Engineer: The target is 7,8-dihydroneopterin aldolase from Prochlorococcus.

Target sequence: METFLKIENIKLWARVGVLDEERELGQLFILDIFLWTDFENCTVNDDIKKTVDYSKLVQILKDQSKKIYCFTIEKYSNSILEIIDKEFKLSKIKIILTKCNPPITGFDGKVSIERILENN

Starting nanobody, numbered sequentially rather than by an antibody scheme: EVQLVESGGGLVQPGGSLTLSCAASGFPVSRAQFAWYRQAPGKKRELVAGITYDNDPYYMDSVKGRFTISRDNAKNSVYLQMNSLRAEDTAVYYCAAYTYVSGGRRQYWGQGTLVTVSS

Modelled complex:
Amino acid sequence: METFLKIENIKLWARVGVLDEERELGQLFILDIFLWTDFENCTVNDDIKKTVDYSKLVQILKDQSKKIYCFTIEKYSNSILEIIDKEFKLSKIKIILTKCNPPITGFDGKVSIERILENN
Amino acid sequence: EVQLVESGGGLVQPGGSLTLSCAASGFPVSRAQFAWYRQAPGKKRELVAGITYDNDPYYMDSVKGRFTISRDNAKNSVYLQMNSLRAEDTAVYYCAAYTYVSGGRRQYWGQGTLVTVSS
Repeated sequence: METFLKIENIKLWARVGVLDEERELGQLFILDIFLWTDFENCTVNDDIKKTVDYSKLVQILKDQSKKIYCFTIEKYSNSILEIIDKEFKLSKIKIILTKCNPPITGFDGKVSIERILENN
Repeated sequence: EVQLVESGGGLVQPGGSLTLSCAASGFPVSRAQFAWYRQAPGKKRELVAGITYDNDPYYMDSVKGRFTISRDNAKNSVYLQMNSLRAEDTAVYYCAAYTYVSGGRRQYWGQGTLVTVSS
């Protein structure tokens, strides 16, 4: 049986983008996280030491967003994956990182990158 | 030409409220991202709140629940409603826009409005 935790709609204001203006003002990103882990000890024994501290993770990612300064959403997404992987030893991690205000002429949509990390 | 003009600053007692306004002109306001920044004496300018062109707001943790950013595209204006003001909210508040004009996207800043919170 495979169980995962979702942490959705994490709002991050970050200085990431190819344009100078994107890096100087920053912009809104939305992060969704999917974490695969064995929750059996939490479901049977209610053991908080055996579960993911998602409130700590969210705060770490908010702190990182204030410091990140790079050109590409790919680089930013990789930095997010590295943090999650460092904080928790998980079998599988998925993230979706969305740039909410992409600077594309005539485009009212959003740009997202999806990243999956599997540890075997 | 692009202009951002802030207003609504002033002296207020702790626990009080102010509404800051940012009047924008010279660009398609409906396509712009806006933000409020503040700078206290001796400190770096910091983001307070931001809002996307489609009304998705962002707040720094210290103001969440007390401040509300909003936009009114018909009036070409962005607002910051500040409630439950504290001494540490004392700063010059700046409106900023990331917008699209001839020749590409550009950033613009207003001149700032002073908010003083003291007894």

Analyst: The structures and effects discussed here are a model's predictions, plausible but never verified by measurement.

Engineer: The first variant is T52Y, at a CDR2 threonine that rests against target L28. Is my colleague right to expect poorer binding than from the starting design?

Analyst: Yes, predicted binding is far poorer, so the start remains the incumbent. The variant has no reliable placement on the target. A tyrosine ring may be too large for the threonine's space.

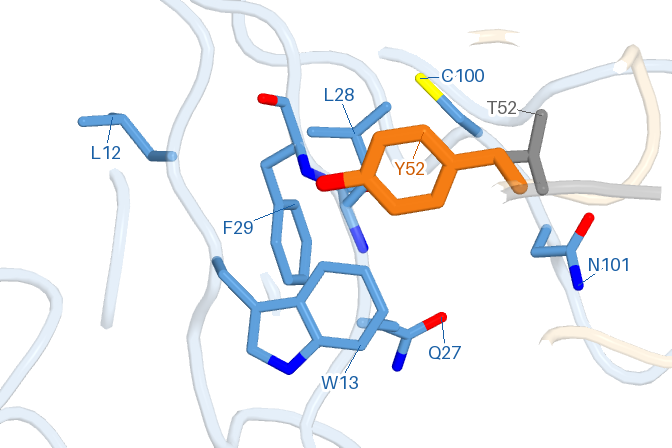
T52Y is overlaid on the earlier pose, with the old side chain gray, the new one orange and target residues, including W13, L28 and N101, blue. Here and below, any dashes link polar atoms that lie close in one sampled model; the description keeps to bonds found in a majority of the models.

Engineer: In Q33N+R105I, the CDR1 glutamine touches target W13 and Q27 and hydrogen-bonds to the G26 backbone, while the CDR3 arginine lies against target P103. Is this variant expected to bind worse?

Analyst: Yes, far worse, and its position is uncertain. The shorter side chains may not reach their partners, but neither mutation can be blamed alone.

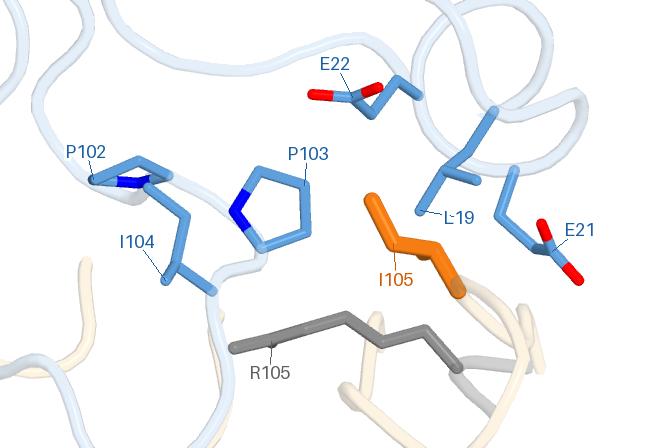
R105I is overlaid on the earlier pose near target L19, P103 and I104.

Engineer: F34S+A96M changes residues that only graze target W13 and L25, respectively. Is it a predicted upgrade for binding?

Analyst: No, it's a steep downgrade, with no dependable pose. Such faint contacts don't explain that. One or both mutations may disturb the nanobody's own fold.

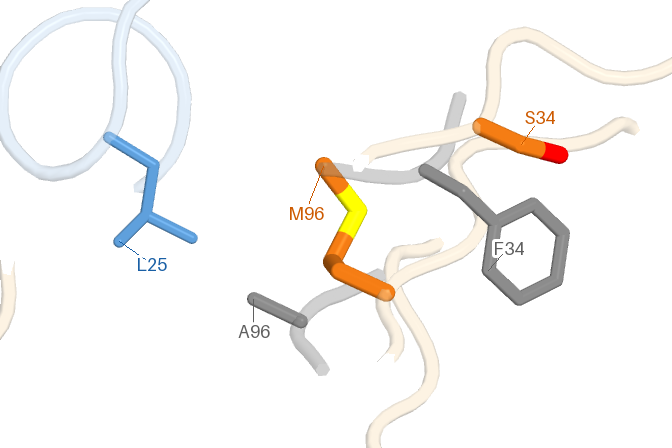
F34S+A96M is shown with target L25.

Engineer: G50L adds a side chain where CDR2 just brushes target W13. Would the model consider it affinity-maturing?

Analyst: No, predicted affinity erodes sharply. No convincing complex emerges, perhaps because the target's tryptophan needs the room that glycine leaves.

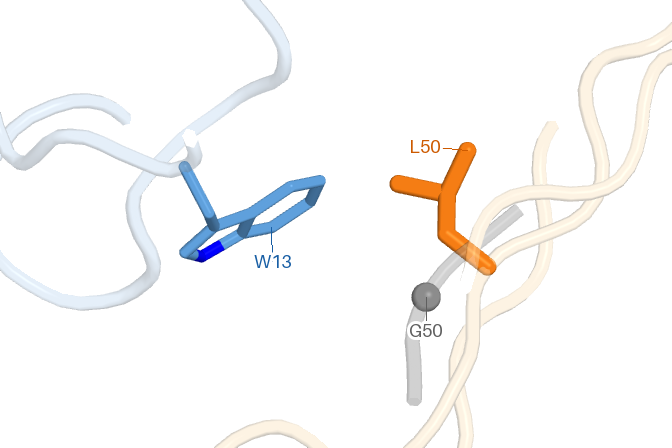
G50L is shown beside target W13.

Engineer: Binder Y53 in CDR2 contacts target N101 and D108 and hydrogen-bonds to the D108 backbone. True or false: Y53L strengthens predicted binding.

Analyst: False; it is essentially unchanged, and the tyrosine stays. Leucine loses target D108 but still touches N101 and bonds to it through its own backbone. Binder Y100 also gains a bond to the target's N101 backbone, so gains may offset losses.

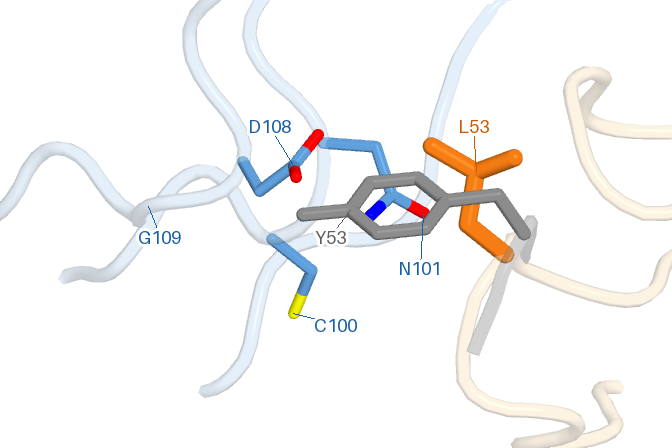
Y53L is shown with target N101, D108 and G109.

Engineer: R105W replaces the arginine lying against target P103. My colleague expects weaker binding than the incumbent's. What is your opinion?

Analyst: It is predicted to bind far more strongly, and becomes the incumbent. Tryptophan covers target L19 as well as P103 and hydrogen-bonds to the P103 backbone. A broad ring probably suits this nonpolar patch better than a flexible, charged chain.

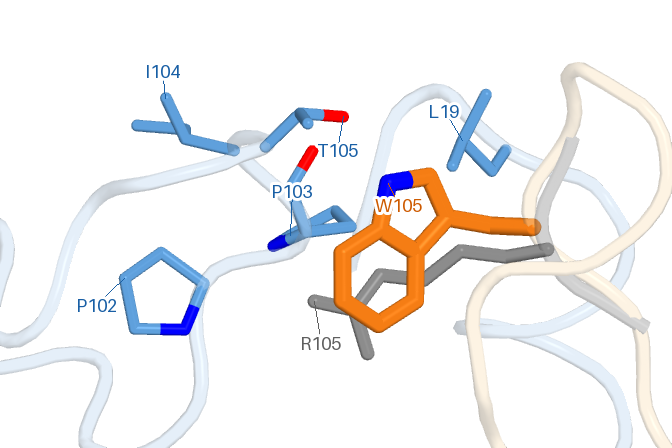
R105W is shown with target L19, P103 and I104.

Engineer: G50R+Y98F alters the glycine beside target W13 and a CDR3 tyrosine touching target E21, E22, L25 and P103. Is it expected to bind worse?

Analyst: Yes, much worse, with no trustworthy pose. Crowding at binder position 50 would fit the G50L result, although the lost tyrosine hydroxyl could also matter.

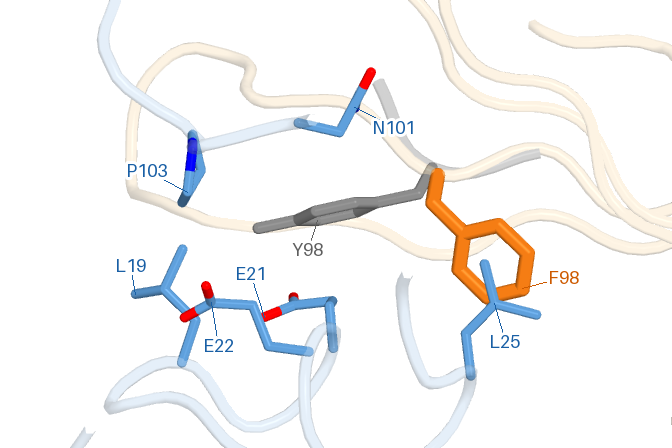
Y98F is overlaid on the earlier pose among target E21, E22, L25 and P103.

Engineer: Binder Y53 now touches target N101 and D108, with hydrogen bonds to N101 and the backbones of D108 and G109. Is Y53R a predicted upgrade?

Analyst: Yes, it's an upgrade, carried forward alongside R105W. Arginine keeps the target N101 contacts and bonds to the P102 backbone, while binder W105 gains a bond to target T105. These gains may outweigh two lost salt bridges, from binder R31 and D54 to target D108 and K110, respectively.

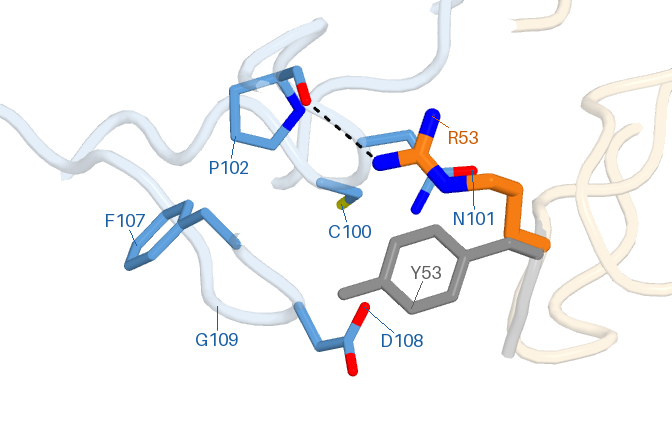
Y53R is shown with target N101, P102 and D108.

Engineer: Binder Y58 in CDR2 lies across target K11, L12, W13 and L28. Would Y58D be expected to mature affinity?

Analyst: No, computed affinity falls a long way. Aspartate retains only target L28, and binder D61 loses its salt bridge to target K62. A small, charged group probably cannot replace the ring's broad coverage of these strand residues.

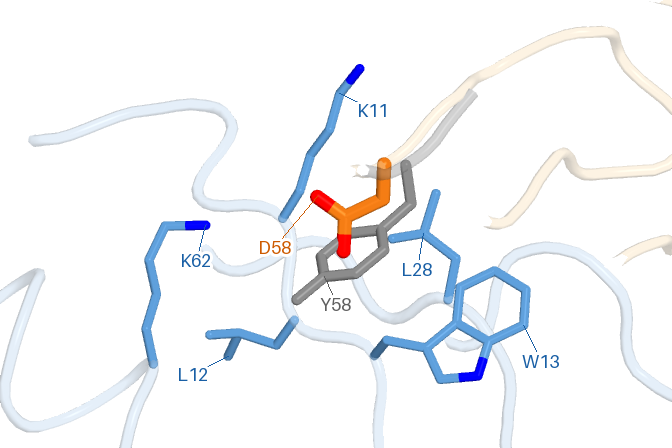
Y58D is shown with target K11, L12, W13, L28 and K62.

Engineer: Binder D54 makes only glancing contact with target N101. True or false: D54Y strengthens modelled binding.

Analyst: False; it gets weaker. Tyrosine touches target D108 and bonds to the F107 backbone, and binder R53 gains hydrogen bonds. However, binder D56 loses its salt bridge to target K11 and its contact with L28, and binder W105 leaves target I104. Accommodating the ring may shift the surrounding interface.

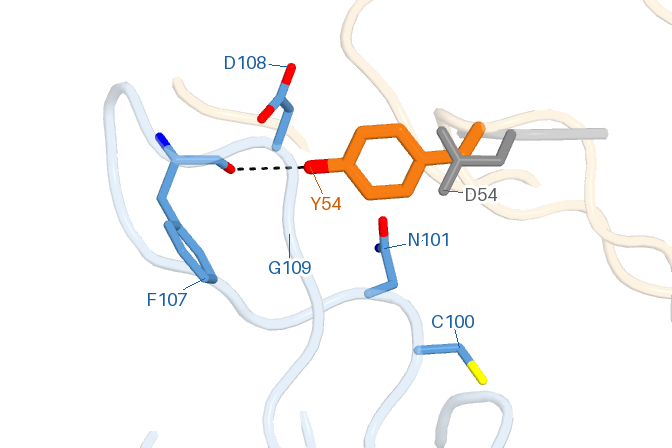
D54Y is shown with target N101, F107 and D108.

Engineer: Binder W105 covers target L19, P103 and I104, and bonds to the target's T105 and P103 backbone. Is my colleague right that W105S should bind more poorly?

Analyst: Yes, the prediction agrees with your colleague. Serine merely skims target L19, E21 and P103, which suggests that this patch needs a large side chain.

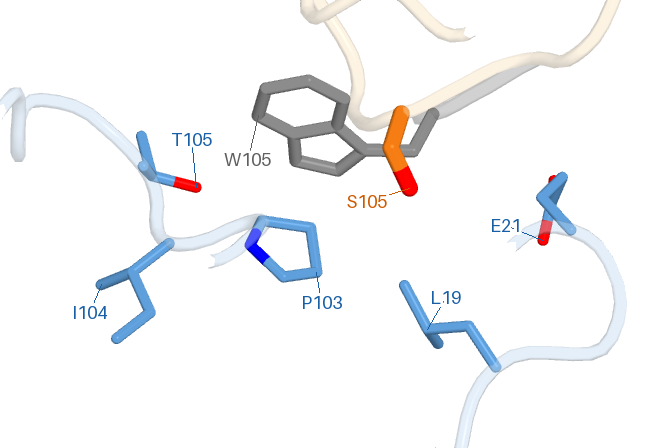
W105S is shown with target L19, P103 and I104.

Engineer: R53K keeps the charge of the arginine that engages target N101 and the P102 backbone. Is it going to bind worse in the model?

Analyst: Yes, worse. Lysine keeps target N101 and forms a salt bridge with D108, but misses P102. Binder D56 also loses target K11 and L28, and binder W105 its bond to target T105. Arginine's reach and hydrogen-bonding geometry seem to matter beyond its charge.

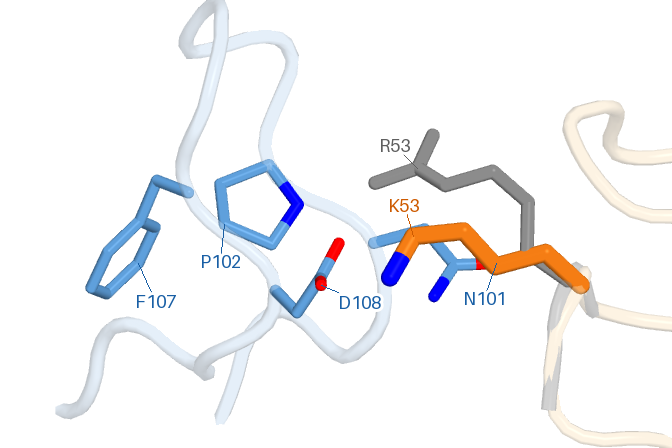
R53K is shown with target N101, P102 and D108.

Engineer: R53H+Y98H changes that same arginine and the tyrosine against target E21, E22, L25 and P103. Is it a predicted upgrade?

Analyst: No, it's a downgrade. Binder H53 bonds to target N101 and the D108 backbone but not P102, and binder H98 lacks target P103. Binder D54 regains its salt bridge to target K110, while binder W105 loses target I104 and T105. A looser hold on that target loop may be responsible, through either mutation.

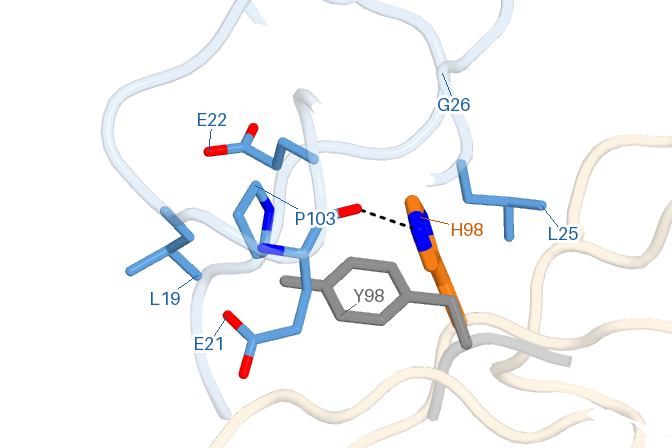
Y98H is shown with target E21, E22, L25 and P103.

Engineer: Y98M+Q107V replaces that tyrosine and a CDR3 glutamine that touches target E21 and L25 and hydrogen-bonds to E24. Would it count as affinity-maturing?

Analyst: Yes, predicted affinity matures, and both mutations join the incumbent. Methionine lies against target E21 and E22, and valine against E21, E24 and L25. Binder A35 gains target L25, while binder Q33 moves from target W13, G26 and Q27 to N101. Nonpolar chains may fit well against this helix's leucine and the carbon stems of its glutamates, but the credit belongs to the pair.

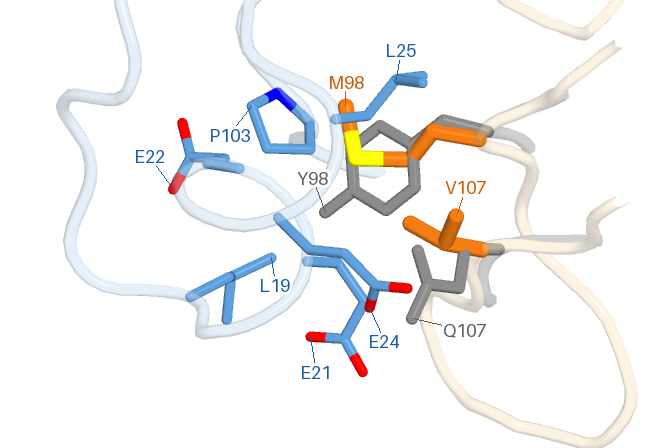
Y98M+Q107V is shown with target E21, E22, E24 and L25.

Engineer: Binder Q33 now touches target N101 and bonds to its backbone. True or false: Q33I strengthens predicted binding.

Analyst: False; it is essentially unchanged, so glutamine stays. Isoleucine contacts target W13, L25, Q27 and N101 without the hydrogen bond, and binder T52 and D54 lose their links to target N101. Wider packing may balance those losses.

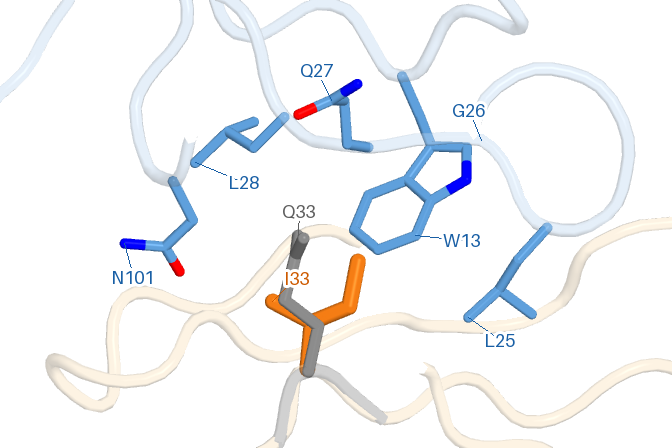
Q33I is shown with target W13, L25, Q27 and N101.

Engineer: F34M changes the CDR1 phenylalanine that hardly reaches target W13. My colleague expects poorer binding. Do you agree?

Analyst: No, predicted binding is comparable, and the incumbent stands. Methionine is just as peripheral, though binder Q33 returns from target N101 to W13, G26 and Q27. A sizeable nonpolar residue probably preserves the nanobody's internal packing.

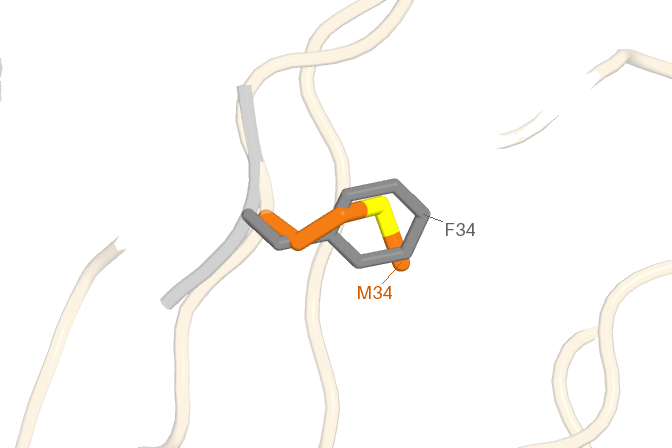
F34M is shown with no target residue close enough to draw.

Engineer: In P57T+W105Y, the proline's backbone bonds to target K11, while the tryptophan covers target L19, P103 and I104 and bonds to the P103 backbone. Is this variant expected to bind worse?

Analyst: No, about equally, and neither mutation is kept. Threonine preserves the backbone bond, and tyrosine covers the same patch without bonding to target P103. Binder D56 loses its salt bridge to target K11. Aromatic coverage may matter more than either lost interaction.

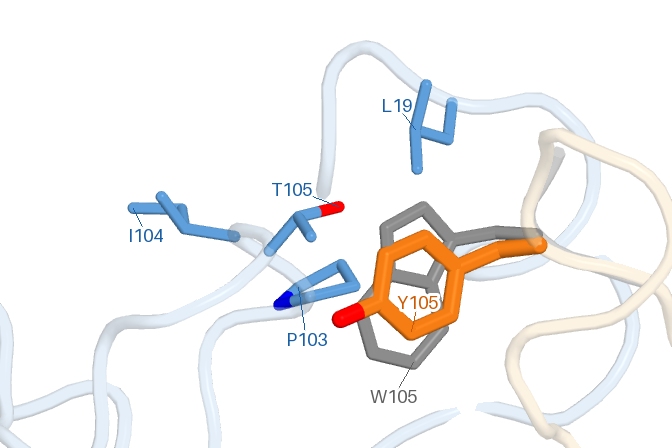
W105Y is shown with target L19, P103, I104 and T105.

Engineer: Q33I+D54K replaces two residues that hydrogen-bond to target N101. Is it a predicted upgrade over the incumbent?

Analyst: No, it's a sideways move and isn't adopted. Isoleucine touches target W13 and N101, and lysine meets target D108 and bonds to its backbone. Binder M98 gains target P103, while binder D56 loses target K11 and L28. The exchanges appear to cancel.

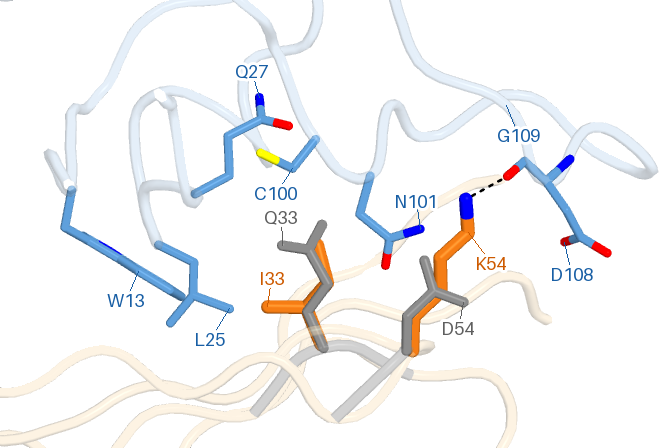
Q33I+D54K is shown with target W13, N101 and D108.

Engineer: Which design ranks best overall?

Analyst: The one carrying Y53R+Y98M+R105W+Q107V, which has a confidently modelled interface and is predicted to bind far better than the start.

Its sequence is: EVQLVESGGGLVQPGGSLTLSCAASGFPVSRAQFAWYRQAPGKKRELVAGITRDNDPYYMDSVKGRFTISRDNAKNSVYLQMNSLRAEDTAVYYCAAMTYVSGGWRVYWGQGTLVTVSS

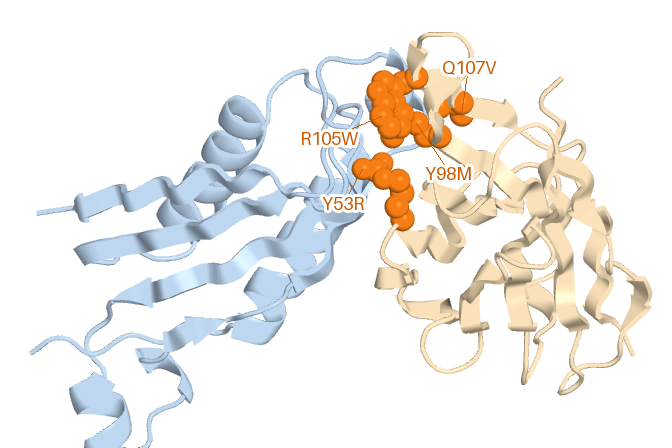
The final complex is shown with the target pale blue, the binder pale orange and the side chains that differ from the start as orange spheres.

Engineer: What does this target want from a binder?

Analyst: The predictions favor a large aromatic at binder position 105, over target L19, P103 and I104. Tryptophan gives the clearest gain, and tyrosine holds level when paired with P57T. At binder position 53 they favor arginine, which reaches target N101 and the P102 backbone. Binder Y58 supplies another aromatic surface across target K11, L12, W13 and L28, and the nonpolar binder pair M98 and V107 suits the target helix around E21 to L25.

The binder's framework also takes part, though these positions go untested: L47 meets target W13, Y37 bonds to the target's L25 backbone, and D61 pairs with target K62. Binder positions 33 and 34 tolerate isoleucine and methionine, respectively.

The predictions disfavor bulky replacements for binder G50 and T52, tyrosine at 54, lysine in place of R53, and small polar residues at 58 or 105. A new hydrogen bond or salt bridge does not ensure a better design, so each needs weighing against what the rest of the interface gives up.